Side-chain swaps in a minibinder for a DNA repair methyltransferase

A tryptophan near the end of the target chain marked one edge of the binding site, which ran along a largely nonpolar helix and onto neighboring loops. The target was methylated-DNA--protein-cysteine methyltransferase from Actinomycetota, and the binder was a 63-residue protein with two helices. All structures and binding effects were predicted by computation, not measured.

Target sequence: MGEEWCGENGGMGWTMLDSPIGMFSVATDGGSVCGTRFGPVEGADTEPIDEMSRRAVAELRAYFAGELIDFGVPVTVPRGSEFERAVWREMTRIPYGETLTYGEVARRVGDPGAARAVGVACNRNPIPVIVPCHRIIGANGKLVGFGGGLPRKIQLLELEAAVALQRAWS

Starting binder: SRREALKKILKTYILIVNILAKFYDYWAERASDGNPEPIRKRDSALEPMKFSIRTIKEQERAL

This is the structural model for those sequences.
Amino acid sequence: MGEEWCGENGGMGWTMLDSPIGMFSVATDGGSVCGTRFGPVEGADTEPIDEMSRRAVAELRAYFAGELIDFGVPVTVPRGSEFERAVWREMTRIPYGETLTYGEVARRVGDPGAARAVGVACNRNPIPVIVPCHRIIGANGKLVGFGGGLPRKIQLLELEAAVALQRAWS
Amino acid sequence: SRREALKKILKTYILIVNILAKFYDYWAERASDGNPEPIRKRDSALEPMKFSIRTIKEQERAL
Repeated sequence: MGEEWCGENGGMGWTMLDSPIGMFSVATDGGSVCGTRFGPVEGADTEPIDEMSRRAVAELRAYFAGELIDFGVPVTVPRGSEFERAVWREMTRIPYGETLTYGEVARRVGDPGAARAVGVACNRNPIPVIVPCHRIIGANGKLVGFGGGLPRKIQLLELEAAVALQRAWS
Repeated sequence: SRREALKKILKTYILIVNILAKFYDYWAERASDGNPEPIRKRDSALEPMKFSIRTIKEQERAL
């Protein structure tokens, strides 16, 4: 229902890292990734300090380097309605380097008229990048519901397309 | 197959070009205000767009 992940039992912490899209921050709770954020987080560690944060940062660094196409870290989605969680699940099924429209995702979650609600769910994604909301785009190239801004969404799409292209020729 | 993978990748690059073109047009329409920020944003689309168009042309030849 209304679970709060920030501040829960002292096991949760933020770690930040450099990336091609600027500073990027990840929250872990000792057992899973429970959040990410574009930009720095006040008080975040500049190096990971425990096993879960080391793994999360290593995978994010590999992702931004174009060396990782599927995240293996456990993810705990800290909040969201049944519909929002369904949308976020469908995001994870969009293959690396590919995209779907908001309407296509709406159809996949069983509500073909819900493209706008899919856009709202994208904007509310608590774990961007690892839960890949950047892979959902609007018809005719419109970008709705990306909390990191259009430049970052374009950079993520370009990274993934370039890596996928390189792999197709390997 | 490689051909199928390339078709999907080209779809993504074409979408990126469309996005960048709309971004460019949006900020170009706003560039007359004397504010340098719209010009900076408009121009930020140019290199990525050139790269993506070149990539599309190269891969279409390979298909």

Each design was made from, and compared with, the best so far, called the reference. Residues numbered up to 63 below belong to the binder, and higher numbers to the target.

The swap L15->D, in the first helix, gave a large predicted gain. Leucine had rested against target I137; aspartate kept that contact and added a hydrogen bond to T99. Binder K11 also bonded to T99, while K22 and Y26 reached target L143. A polar group probably suited the threonine better than a hydrocarbon did. This design became the reference.

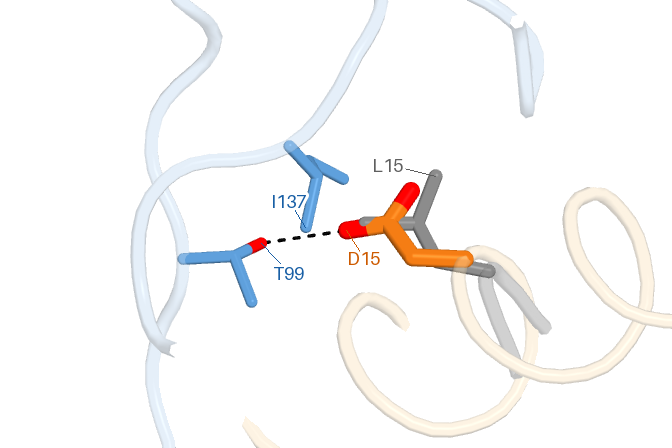
L15->D beside target T99 and I137, with the old side chain gray, the new one orange and target residues blue. Throughout, dashed lines are the polar contacts of just the one model drawn; only those that persist from model to model count as bonds in the text.

R2->K/K22->I/T55->I/Q59->I left predicted binding about the same. K2 lost arginine's hydrogen bond to the target A168 backbone, I22 kept G141 but not L143, and position 55 still only grazed L165. I59 exchanged a hydrogen bond to W169 for nonpolar contact. The effects may have been small or offsetting, and the swaps were not kept.

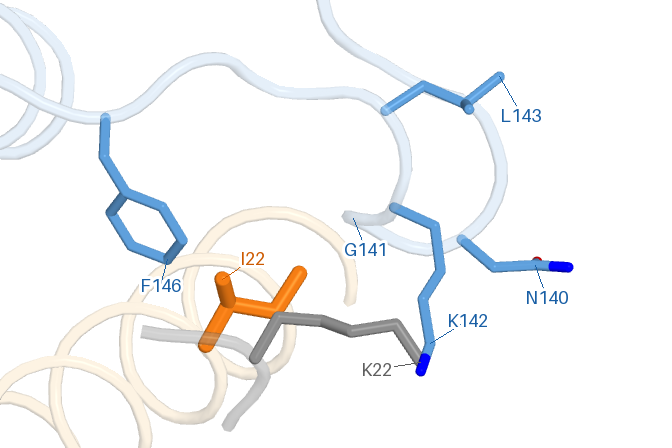
K22->I near target G141, K142 and L143.

R2->K/L6->F/I9->T/A62->I was far inferior by the score. The original four residues had covered the target helix from A161 to W169, and the variant could not be placed reliably. Since K2 had just been tolerated, added bulk at 6 or 62, or polarity at 9, seemed likelier causes.

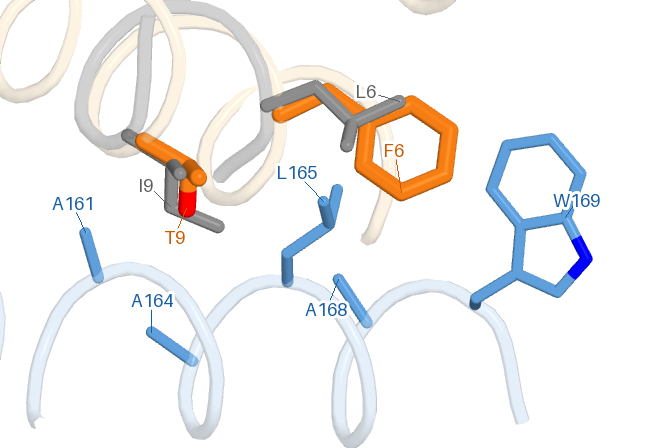
I9->T and L6->F near target A161, A164, L165, A168 and W169.

With I19->L/K22->I/F23->L/T55->I, the predicted effect was neutral. The binder nevertheless sat differently: position 19 moved from target I137, G141, L150 and I154 to G97, L157 and A161, and position 23 left L150 for I154, L157 and E158. I22 added I137, and I55 had no lasting contact. The reference stood.

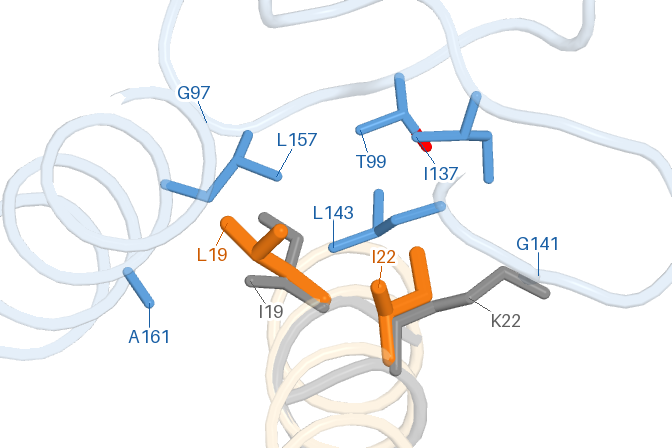
I19->L and K22->I near target G97, I137, L143 and L157, with the old binder laid onto the new pose.

The single swap K11->D was expected to hurt greatly. Lysine had hydrogen-bonded to target T99, whereas aspartate found no steady partner. The shorter side chain probably could not reach, and its negative charge may have been unwelcome near target E98 and binder D15.

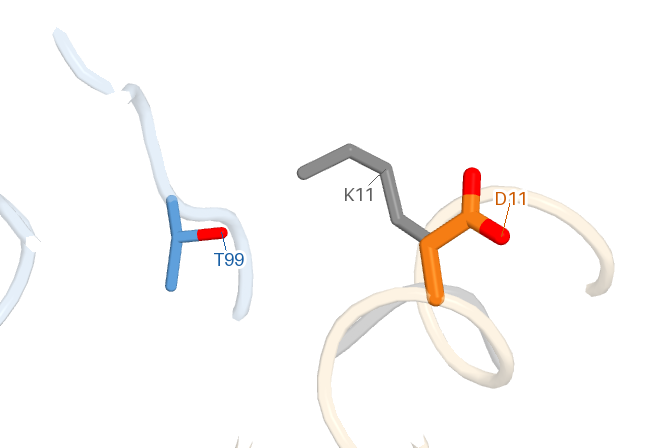
K11->D beside target T99.

K8->R/I19->S was predicted to bind much more weakly. R8 stayed against target E98 and formed a salt bridge, but serine scarcely reached the patch around L150 and I154 that isoleucine had covered. Binder K22 and Y26 also lost L143. The missing nonpolar bulk at 19 was the more plausible cause, although neither swap was tested alone.

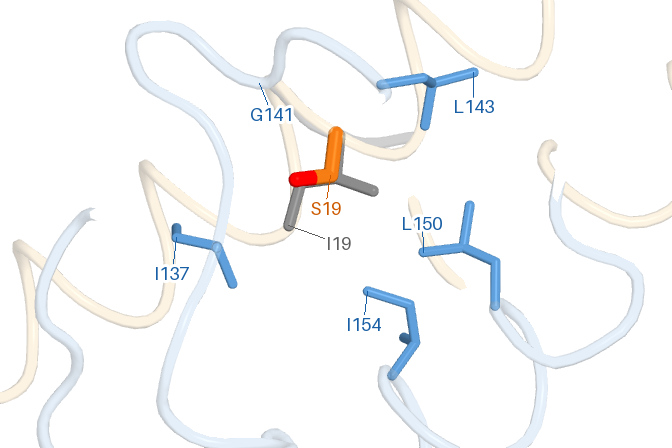
I19->S near target I137, G141, L150 and I154.

I19->L/P48->R was superior by the score. Proline, in the second helix, had hardly met target E158, and arginine formed a salt bridge with it. L19 retained only I154 of its former partners, while binder F23 gained P151 and I154; L6 lost A168 and I16 lost I154. The charge pair, the repacking and the removal of a helical proline could each have contributed. Both swaps entered the reference.

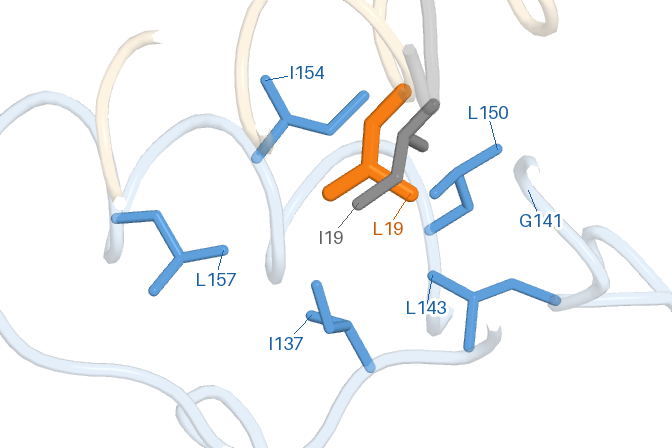
I19->L near target I137, L150, I154 and L157.

A large predicted loss followed L6->K/T12->Y. L6 had lain against target W169, and T12 had hydrogen-bonded to the backbone of G97. No dependable binding arrangement emerged for the variant. Tyrosine may have been too large for so close an approach to the loop, or lysine a poor substitute for leucine beside the tryptophan.

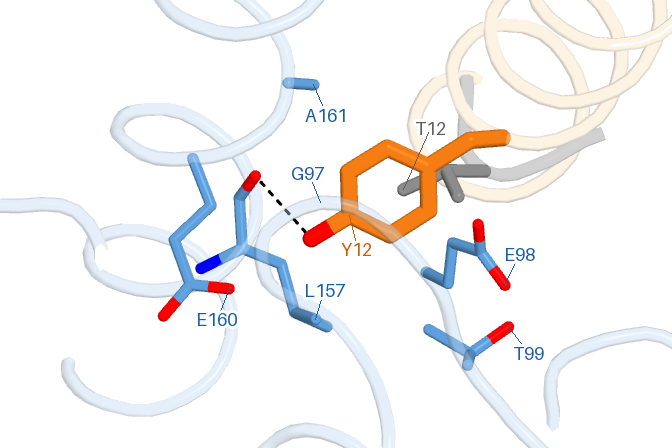
T12->Y near target G97, E98, L157 and A161.

For K8->R/L20->P, the predicted effect was strongly negative. K8 had paired with target E98 and L20 had touched I154, but the variant's position on the target was uncertain. Arginine had preserved the E98 contact earlier, so suspicion fell on proline, which lacks the backbone hydrogen needed within a helix. R8 was not cleared, however, since both designs carrying it fared badly.

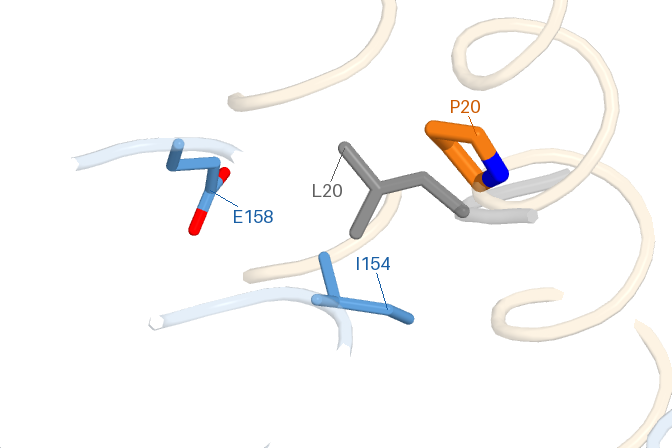
L20->P near target I154 and E158, with the variant laid onto the earlier design's pose.

K22->I/F23->L/S32->K/Q59->I was predicted to bind more tightly. Where lysine had only brushed the target loop, I22 settled against G141 and L150. L23 kept I154 but gave up P151, I59 kept L165 without the hydrogen bond to W169, and position 32 stayed off the interface. Binder R2 lost its bond to A168. Better nonpolar packing may have outweighed these losses, but I22, L23 and I59 had all appeared in neutral designs, so context or K32 may have mattered. All four swaps were carried forward.

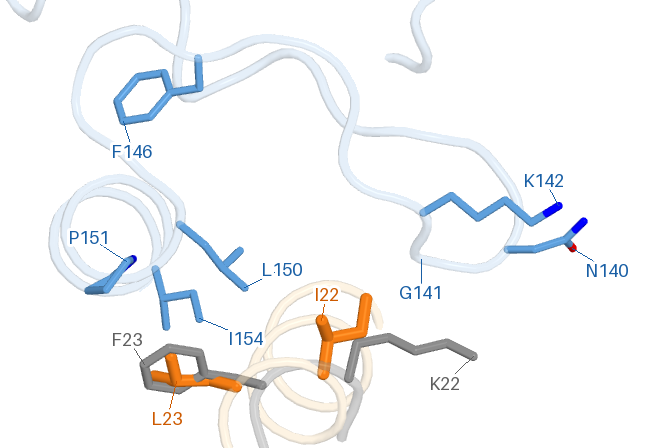
F23->L and K22->I near target G141, L150, P151 and I154.

A45->V made no appreciable difference to the score and was not retained. Neither side chain at this second-helix position made steady contact with the target.

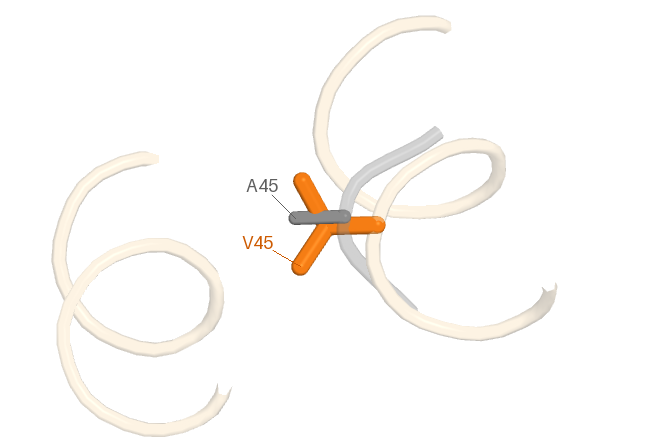
A45->V, with no target residue close enough to be drawn.

K8->N/R48->Y was expected to hurt severely. The salt bridges to target E98 and E158 both disappeared and the binder shifted, leaving N8 without a regular partner and Y48 against L165. This suggested that charge pairing helped position the binder, without showing which pair mattered more.

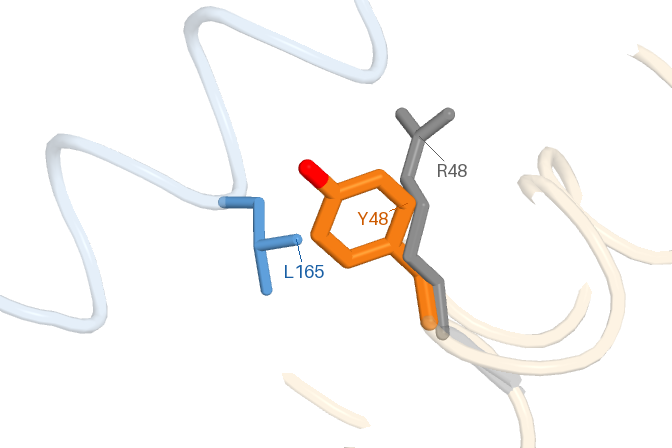
R48->Y beside target L165, with the old binder laid onto the new pose.

R2->Y/T55->F proved far inferior by the score. Arginine had leaned on target W169, but in the altered pose tyrosine made no stable contact. Position 55 went from grazing L165 to grazing W169, so neither new ring found a substantial partner.

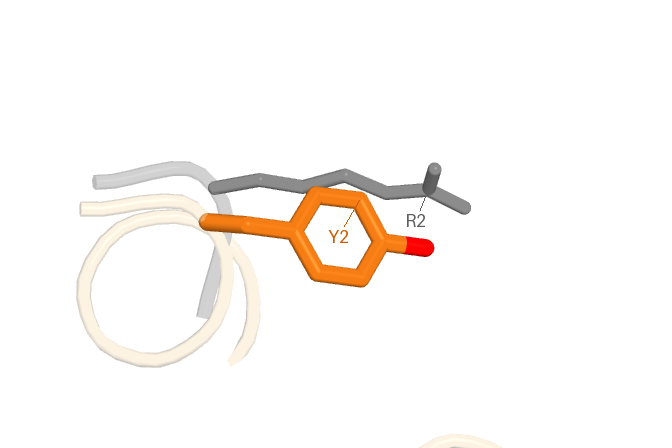
R2->Y, with the old binder laid onto the new pose and no target residue close enough to be drawn.

R2->Y alone produced a large predicted loss. Again the W169 contact vanished and the binder moved, so F55 was not needed to explain the preceding result. Lysine had been tolerated here in a combined design despite little contact, which hinted that positive charge or flexibility mattered more than the packing itself.

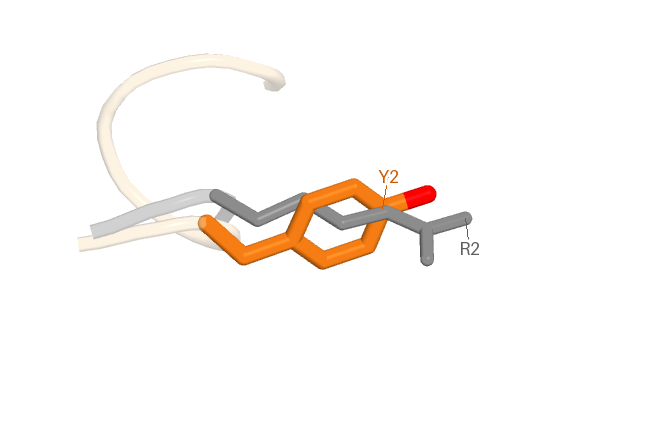
R2->Y as a single swap, with the old binder laid onto the new pose and no target residue within drawing range.

P36->E/A62->S scored about level with the reference and was set aside. Position 36 remained away from the target. S62 had only a marginal hold on W169, where alanine had packed, and binder I22 lost G141; both contacts appeared dispensable.

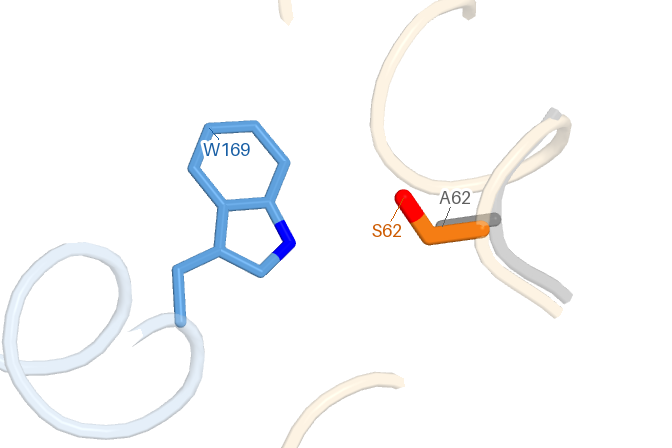
A62->S beside target W169.

I22->T/L23->M brought neither a predicted gain nor a loss. T22 kept target L150 but not G141, while M23 touched P151 as well as I154. Binder R2 traded its W169 contact for a hydrogen bond to the A168 backbone. Positions 22 and 23 seemed to accept several shapes, and the reference was unchanged.

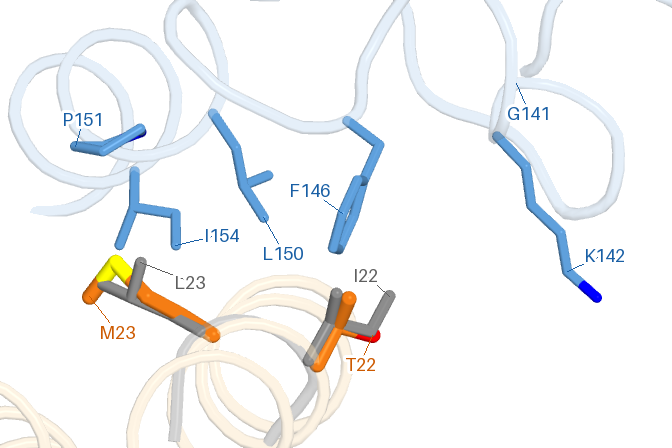
L23->M and I22->T near target G141, L150, P151 and I154.

The best design overall therefore carried L15->D/I19->L/K22->I/F23->L/S32->K/P48->R/Q59->I. It was far superior to the start by the score, and its interface was predicted with confidence.

Final binder: SRREALKKILKTYIDIVNLLAILYDYWAERAKDGNPEPIRKRDSALERMKFSIRTIKEIERAL

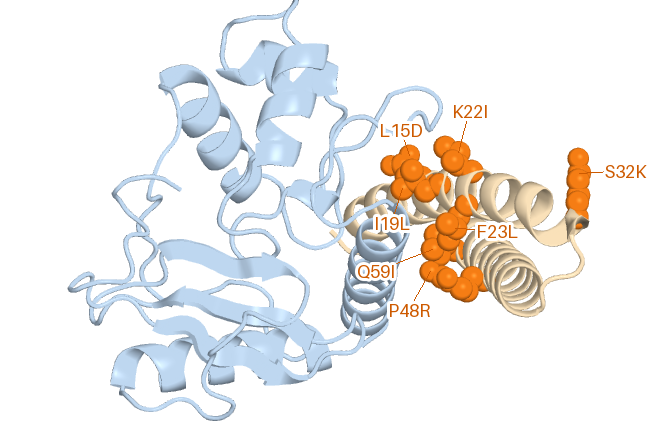
The whole final complex, with the target pale blue, the binder pale orange and side chains that differ from the start shown as orange spheres.

Against this target, the predictions favored a nonpolar helical face supported by specific polar contacts. Binder I16, L19, L20, I22 and L23 covered the target helix around L150, I154 and L157, while I9, Y13 and I59 met the stretch from A161 to L165, and R2, L6 and A62 gathered around W169. At the target loop, T12 bonded to G97, and single swaps gave the clearest support for aspartate at 15 and lysine at 11, both bonded to T99. Positive side chains at 8 and 48 matched target E98 and E158.

Positions 22, 23, 36, 45 and 62 allowed some variation. The predictions argued directly against aspartate at 11 and tyrosine at 2. On the less certain evidence of combined swaps, they also favored keeping both salt bridges and avoiding polar residues at 6, 9 and 19, a bulky ring at 12, and proline within the first helix.